# Side-chain swaps in a minibinder for a bacterial transposase

The starting design is a 65-residue minibinder with two helices joined by a loop. Modelling finds no reliable way to seat it on its target, a bacterial transposase of the IS200/IS605 family.

Target sequence: MKKKFATKGRSVSGLKAHLVLTTKYRCKVFTSDMLNELHDIFADLMEKWDGDLVEFNGEADHIHLLFQYHPDVPLSNLVNNLKSVSSRKLRQQFSEELDKIYSKNVVWNSSYFIASCGGVTINQLKKYIENQDRPAG

Starting design: DDEEIREEARRMIKKIRRFARALGGEVEVNFDDKNPEELRIFLEDAKIVLEYLQKKLEELIKEAQ

Co-folded model of the target and the binder:
Amino acid sequence: MKKKFATKGRSVSGLKAHLVLTTKYRCKVFTSDMLNELHDIFADLMEKWDGDLVEFNGEADHIHLLFQYHPDVPLSNLVNNLKSVSSRKLRQQFSEELDKIYSKNVVWNSSYFIASCGGVTINQLKKYIENQDRPAG
Amino acid sequence: DDEEIREEARRMIKKIRRFARALGGEVEVNFDDKNPEELRIFLEDAKIVLEYLQKKLEELIKEAQ
Repeated sequence: MKKKFATKGRSVSGLKAHLVLTTKYRCKVFTSDMLNELHDIFADLMEKWDGDLVEFNGEADHIHLLFQYHPDVPLSNLVNNLKSVSSRKLRQQFSEELDKIYSKNVVWNSSYFIASCGGVTINQLKKYIENQDRPAG
Repeated sequence: DDEEIREEARRMIKKIRRFARALGGEVEVNFDDKNPEELRIFLEDAKIVLEYLQKKLEELIKEAQ
């Protein structure tokens, strides 16, 4: 029997987050095949967390995820899981390539960049926009 | 150059944090151990995040009107 986080479907309970992960030591590690596999891995992981992977972009030394997640999920736990599982699964498939670059079982930098957005009142939004100088482009 | 890029990163993070807080979110970042090349990539990614947050804010304001 599978439980889903959609039990509060009438209430807005989904949050979106942008996550940027970089490779350990900023090595240019990822090939197109690795990035395609990472895309699938992260899509599967987000499904297991009852969320959705909305966008995925990658370069040889970093990736950028946009994903939706349930507000009951501690975001740091989610990120740690994404890093740990993706590192393990990627190495299972590309160990020969990765072992040339890293002597340890590591792919990701310990630091990451994440920004999330959640519920906000309309008055807070209006005040924020009204008090905002336009950002210089 | 190293300090200039770090200062720019700090300003970008403050800006993103303001937008994220307006949307009920937060920003978590650590860049003390990043070199200038890593900071330039960080800034490119931060701009993408900022654009997303701005679009989200605009959508919510339009929905409220």

Every structure and binding effect described here is computed rather than measured. Each variant is built from the best design so far, called the reference, and compared with it. Swaps are always in the binder.

## Variant 1

The swaps are E to F at position 38 and Y to M at position 52, both in helix 2 and without known contacts. True or false: together they change predicted binding very little?

True. The binder still has no dependable placement, so there are no contacts to interpret. The starting design remains the reference.

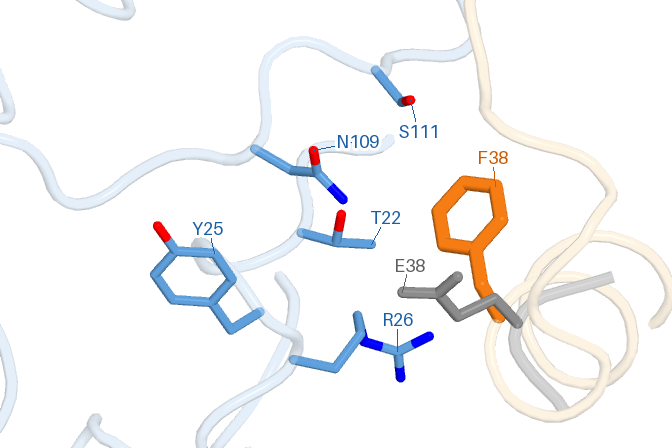
E to F at position 38 is shown near target T22, Y25, R26, N109 and S111, with the old side chain gray, the new one orange and target residues blue. Each close-up shows one of several predicted models, with close polar atoms joined by dashes; a bond that most other predictions lack is treated as absent in the text.

## Variant 2

Helix 1 takes A to H at position 20 and A to L at position 22, where neither alanine has an established partner. Is this variant predicted to bind more strongly than the reference?

No, more weakly, and it is dropped. Alanine favors helices, so replacing it may carry a cost, but the pose is too uncertain to show a cause.

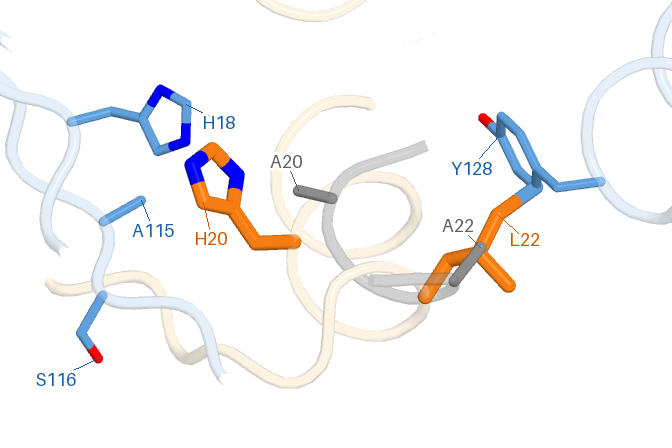
A to H at position 20 and A to L at position 22 appear with target H18, A115, S116 and Y128.

## Variant 3

The loop takes V to Y at position 29, whose contacts are unknown. What does this do to the modelled interaction?

Nothing notable. The larger, aromatic side chain leaves the binder without a settled position, and the reference stands.

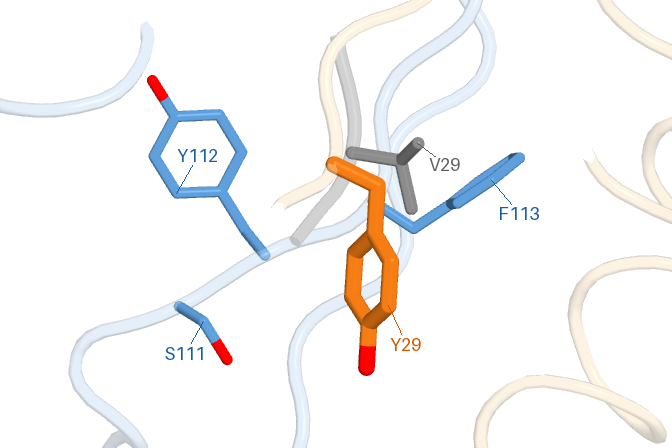
V to Y at position 29 is shown beside target S111, Y112 and F113.

## Variant 4

What is the likely effect of A to R at position 20 and L to Y at position 23, helix 1 sites with no assignable contacts?

A predicted loss in binding, so neither is kept. Both variants that replace A20 fare worse, which may mean alanine suits that site, but each includes another swap and neither yields a trustworthy pose.

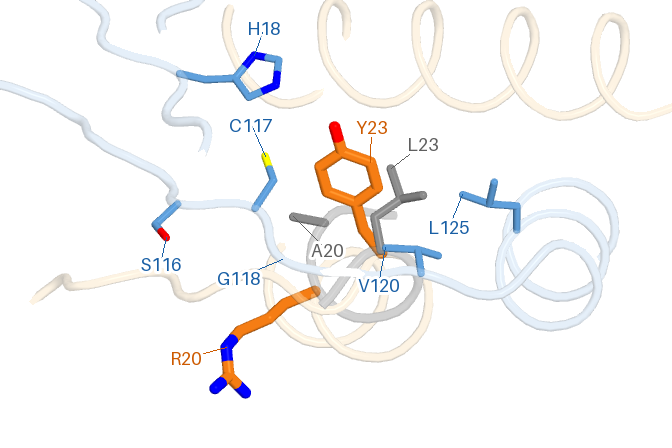
A to R at position 20 and L to Y at position 23 appear with target H18, S116, C117, G118, V120 and L125.

## Variant 5

Helix 2 takes Y to W at position 52, where the tyrosine has no defined partner. Does this help, hurt or make no difference?

It helps greatly in the prediction, and this variant becomes the reference. The binder now has a defined pose, with W52 lying against target strand residues K16, A17, H18, L66 and C117. Tryptophan's broad, rigid double ring probably covers this patch in a way that neither tyrosine nor the flexible methionine of variant 1 can.

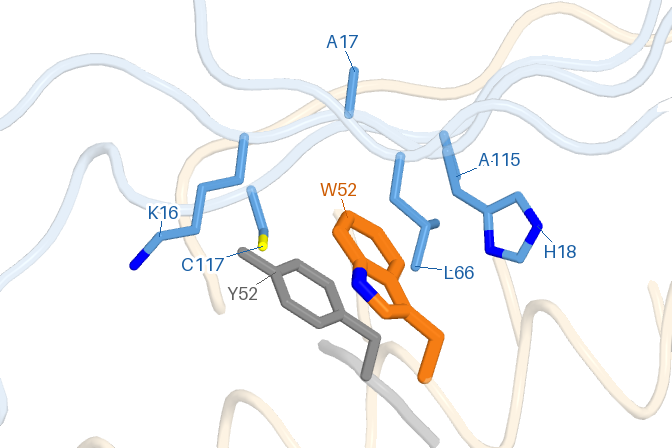
Y to W at position 52 is shown among target K16, A17, H18, L66, A115 and C117.

## Variant 6

Binder V29 rests against target F113, while R40 in helix 2 has no lasting target contact. With V to Y at position 29 and R to E at position 40, would the complex be more or less stable?

Less stable, as modelled, so the pair is discarded. Y29 still meets F113, but binder I13 loses that residue and binder A64 loses target I122. The binder may shift slightly, through either the added bulk or the reversed charge.

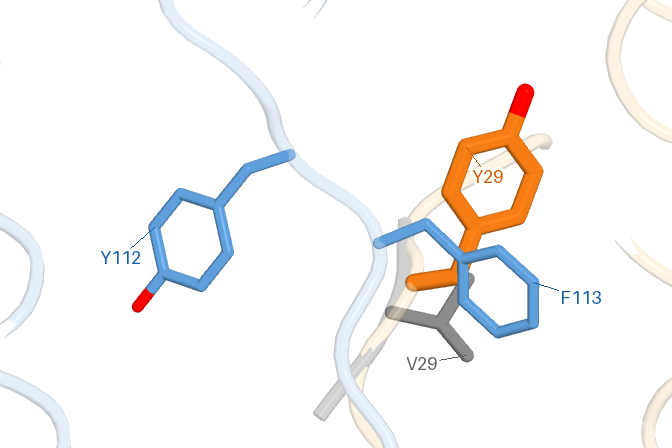
V to Y at position 29 appears with target Y112 and F113, with the old binder overlaid on the new pose.

## Variant 7

Here V to Y at position 29 comes alone, replacing the loop valine that touches target F113. True or false: predicted binding changes very little?

False; it deteriorates, and valine stays. Tyrosine also touches F113, so the contacts offer no clear explanation, though its ring may fit less comfortably. The same swap is neutral in variant 3, perhaps because that binder has no settled interface to disturb.

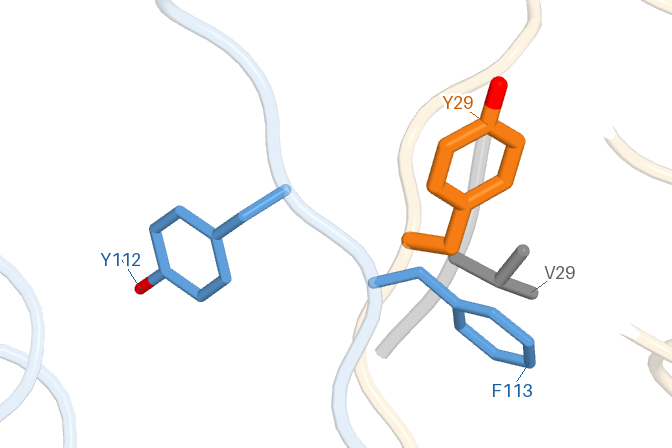
V to Y at position 29 is shown beside target Y112 and F113.

## Variant 8

In helix 2, V49 sits against target H18 and F113, and L60 against target T121, I122 and L125. Do V to T at position 49 and L to F at position 60 make a stronger binder?

No, it is predicted to be far weaker and is set aside. The binder can no longer be placed reliably. Threonine may bury a hydroxyl without a partner, and phenylalanine may crowd the target helix, but their effects cannot be separated.

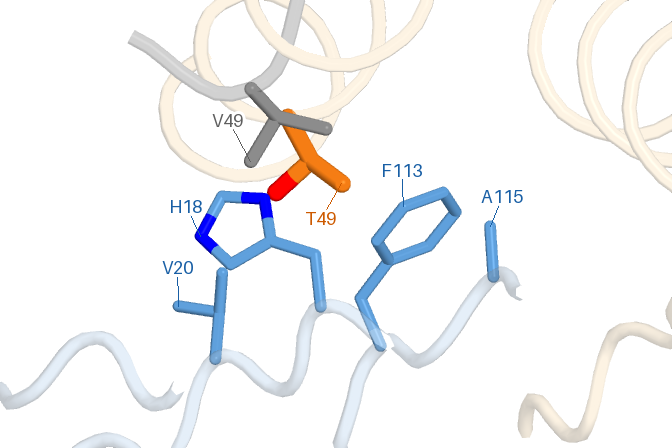
V to T at position 49 appears with target H18, V20, F113 and A115.

## Variant 9

In helix 2, I41 touches target R26, while K56 lies against target C117 and the similarly charged K16. What do I to V at position 41 and K to E at position 56 do to the interaction?

They tighten it in the prediction, and both join W52 in the new reference. V41 still touches R26. E56 keeps the lysine's neighbors and forms a salt bridge with K16, while binder W52 also reaches target A115. Turning repulsion into attraction is a plausible reason, although neither swap is tested alone.

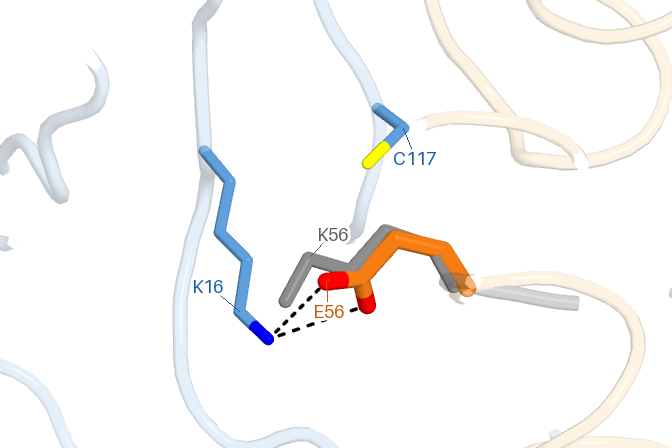
K to E at position 56 is shown with target K16 and C117.

## Variant 10

Loop residue V27 contacts target A115, and E38 in helix 2 contacts target R26. What is the likely effect of V to I at position 27 with E to Q at position 38?

A large predicted loss, so the reference is unchanged. I27 keeps A115, but Q38 leaves R26 and only grazes target N109 and S111. Target F113 loses binder I13 and A46 while gaining I16, and binder N30 gains packing and a backbone hydrogen bond with target Y112. Either losing the charge near R26 or enlarging the loop residue could be responsible.

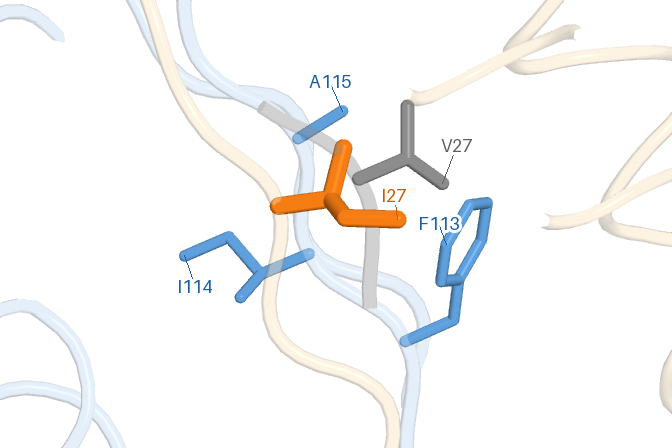
V to I at position 27 appears with target F113, I114 and A115.

## Variant 11

R18 in helix 1 just brushes target Y128 and Q132. Is R to K at position 18 helpful, harmful or neutral?

Neutral for predicted binding, and arginine is retained. Lysine makes the same faint contacts, and keeping a positive charge at the rim of the interface probably disturbs little.

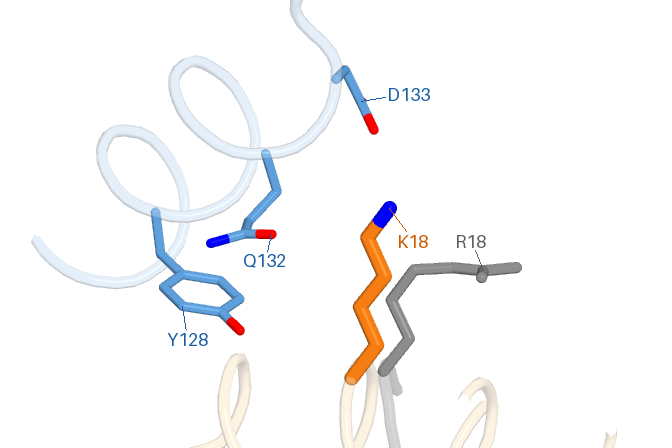
R to K at position 18 is shown near target Y128, Q132 and D133.

## Variant 12

D2, at the start of helix 1, makes no consistent contact with the target. With D to I at position 2, would the complex be more or less stable?

About equally stable, as computed, and the swap is not adopted. Isoleucine finds no steady partner either, which likely explains why such a sharp change in chemistry matters so little.

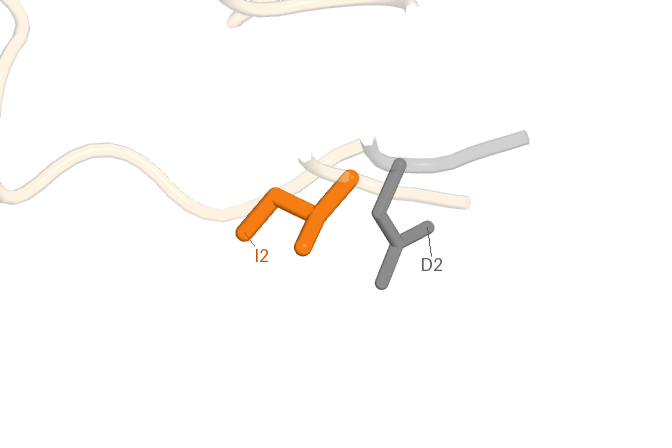
D to I at position 2 is shown with the old binder overlaid on the new pose and no target residue near enough to draw.

## Variant 13

In helix 2, D45 touches target V20 and hydrogen-bonds to target H64, which binder I48 also contacts. True or false: D to Q at position 45 with I to Y at position 48 changes predicted binding very little?

False; it deteriorates sharply, and both are dropped. Q45 keeps the aspartate's contacts and adds a hydrogen bond to target H62, while Y48 stays on H64. Binder I16 gains target F113, and binder N30 hydrogen-bonds to target S111 and Y112. However, binder I13 and A46 lose F113, and L60 loses target I122. The added bulk may unseat the binder at a cost that new hydrogen bonds do not repay.

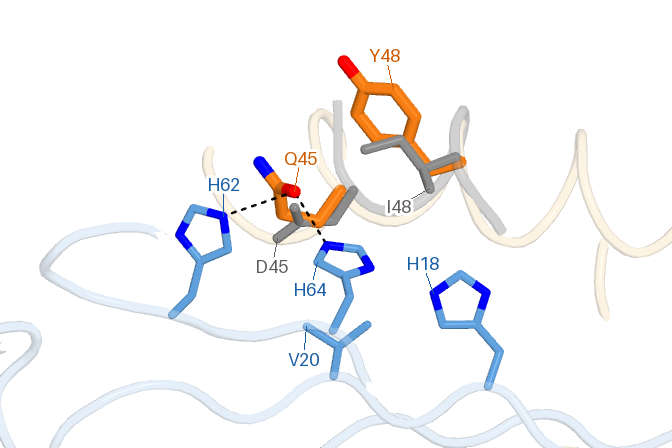
D to Q at position 45 and I to Y at position 48 appear with target H18, V20, H62 and H64.

## Variant 14

L57 in helix 2 leans on target L125. Does L to I at position 57 make a stronger binder than the reference?

No, the two are predicted to be equivalent, so leucine stays. Isoleucine only skims L125, suggesting that close packing at this position is not critical.

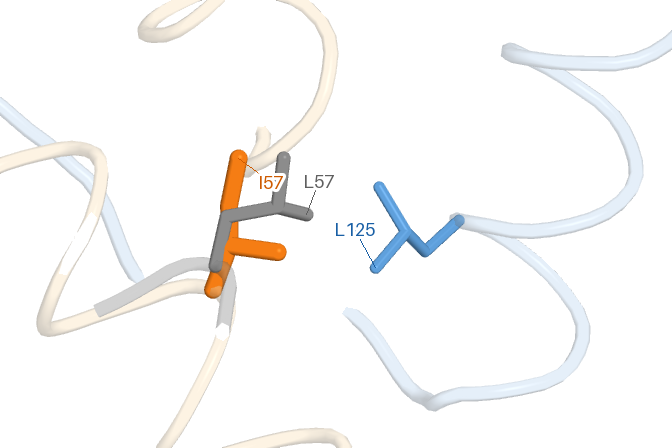
L to I at position 57 is shown beside target L125.

## Variant 15

Binder E38 lies against target R26. What does E to D at position 38 do to the interaction?

Nothing notable; the modelled interaction holds, as does the reference. The shorter aspartate hardly reaches R26, and binder L60 picks up target T121. Keeping a negative charge near the arginine may be enough here.

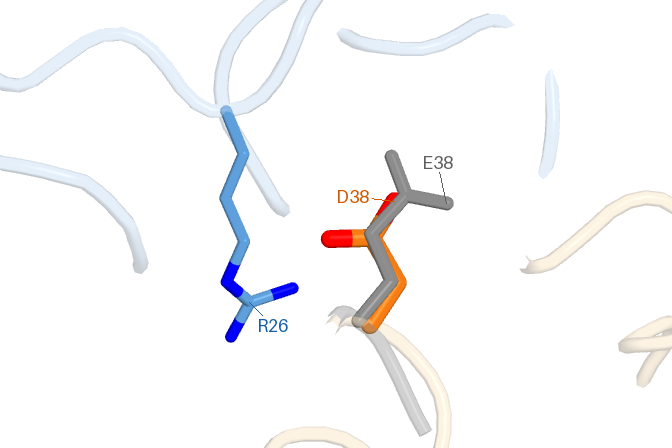
E to D at position 38 is shown beside target R26.

## Variant 16

Binder D45 contacts target V20 and hydrogen-bonds to H64, while I61, late in helix 2, lightly touches target L125. What is the likely effect of D to Q at position 45 with I to K at position 61?

No real change in predicted binding, and neither is carried forward. Q45 rests against target V20, H62 and H64 without the hydrogen bond. K61 meets target I129, and binder L60 gains target V12. Glutamine thus seems tolerable, which points toward Y48 as the trouble in variant 13, unless K61 is compensating here.

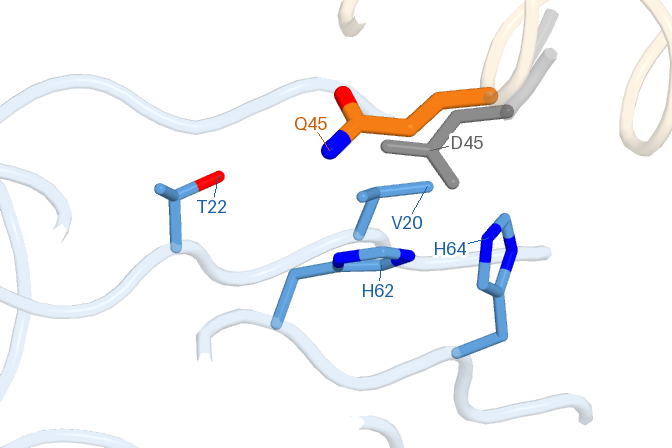
D to Q at position 45 appears with target V20, T22, H62 and H64.

## Variant 17

Loop residue E28 touches and hydrogen-bonds to target Y112, and its backbone pairs with that of target I114. Binder I48 contacts target H64. Do E to A at position 28 and I to Y at position 48 help, hurt or make no difference?

They hurt predicted binding and are discarded. A28 keeps the backbone bond but loses Y112, while Y48 still touches H64. The lost contact, the bulky tyrosine or both may account for the decline.

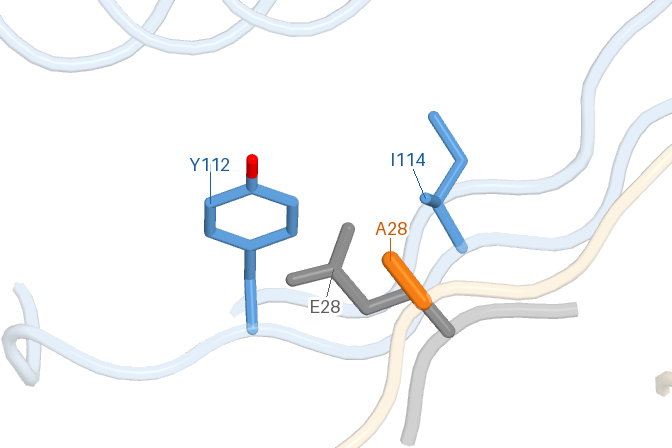
E to A at position 28 is shown with target Y112 and I114.

## Variant 18

Binder E28 engages target Y112 and I114, and binder E38 meets target R26. With E to R at position 28 and E to F at position 38, would the complex be more or less stable?

Much less stable in the prediction, so both glutamates stay. R28 retains only the backbone bond to I114, and F38 makes glancing contact with target T22, R26, N109 and S111. Binder I16 replaces I13 against target F113. Losing the Y112 bond and the charge near R26 could both contribute. The neutral result with F38 in variant 1 says little, since that binder has no defined pose.

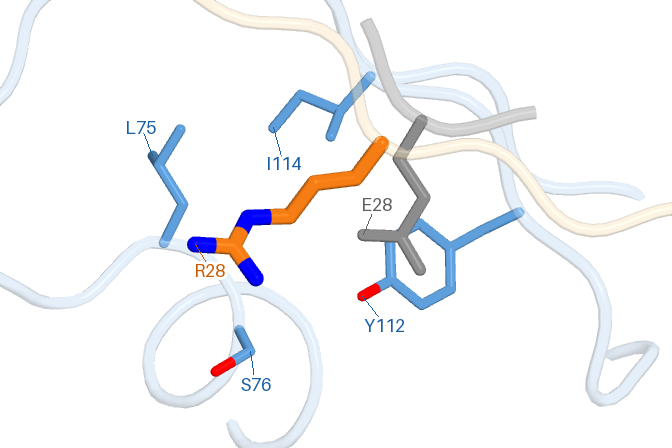
E to R at position 28 appears with target L75, S76, Y112 and I114.

## Variant 19

L23 in helix 1 touches target C117 and shares a backbone hydrogen bond with G118, while loop residue V27 rests on target A115. True or false: L to E at position 23 with V to A at position 27 changes predicted binding very little?

False; it deteriorates, and the reference stands. Those contacts persist, E23 adds a backbone bond to target G119, and binder I16 gains target F113, so no missing contact explains the result. A charged side chain and a smaller one may simply cover this nonpolar patch less well.

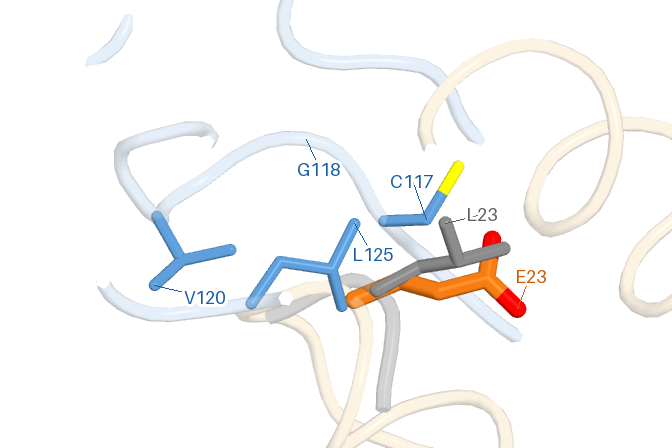
L to E at position 23 is shown with target C117, G118, V120 and L125.

## The final design

The best design overall is variant 9, which carries I to V at position 41, Y to W at position 52 and K to E at position 56. It has a confidently modelled interface and is predicted to bind far better than the start.

Final sequence: DDEEIREEARRMIKKIRRFARALGGEVEVNFDDKNPEELRVFLEDAKIVLEWLQKELEELIKEAQ

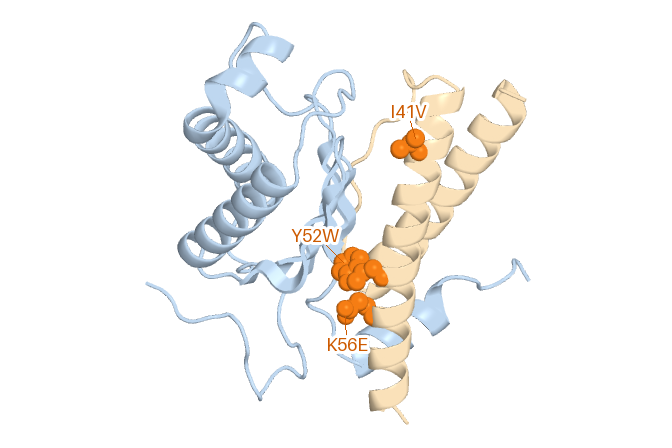
The whole final complex is shown with the target pale blue, the binder pale orange and the side chains that differ from the start as orange spheres.

## What does this target want from a binder?

Above all, the predictions favor tryptophan at binder position 52, spread across target K16, A17, H18, L66, A115 and C117. It is the only swap that brings a gain when tested alone.

Around it, they favor nonpolar side chains: binder I13, V29, F42, A46 and V49 around target F113, L23 and V27 on target C117 and A115, and L57, L60 and A64 along the target helix bearing I122 and L125. The binder's loop also pairs with a target strand, through backbone bonds from E26 to S116 and from E28 to I114.

Acidic residues appear favored at position 56 opposite target K16, at 38 near target R26, where aspartate also serves, and at 28 beside target Y112. These preferences are inferred largely from paired swaps.

The predictions argue against tyrosine at position 29 and probably at 48. Less certainly, they argue against polar residues at 23 or 49, phenylalanine at 60 and a change of size at 27. The swaps tried at positions 2, 18 and 57 make little difference. New hydrogen bonds are no guarantee of better predicted binding, especially when they come with rearranged packing around target F113.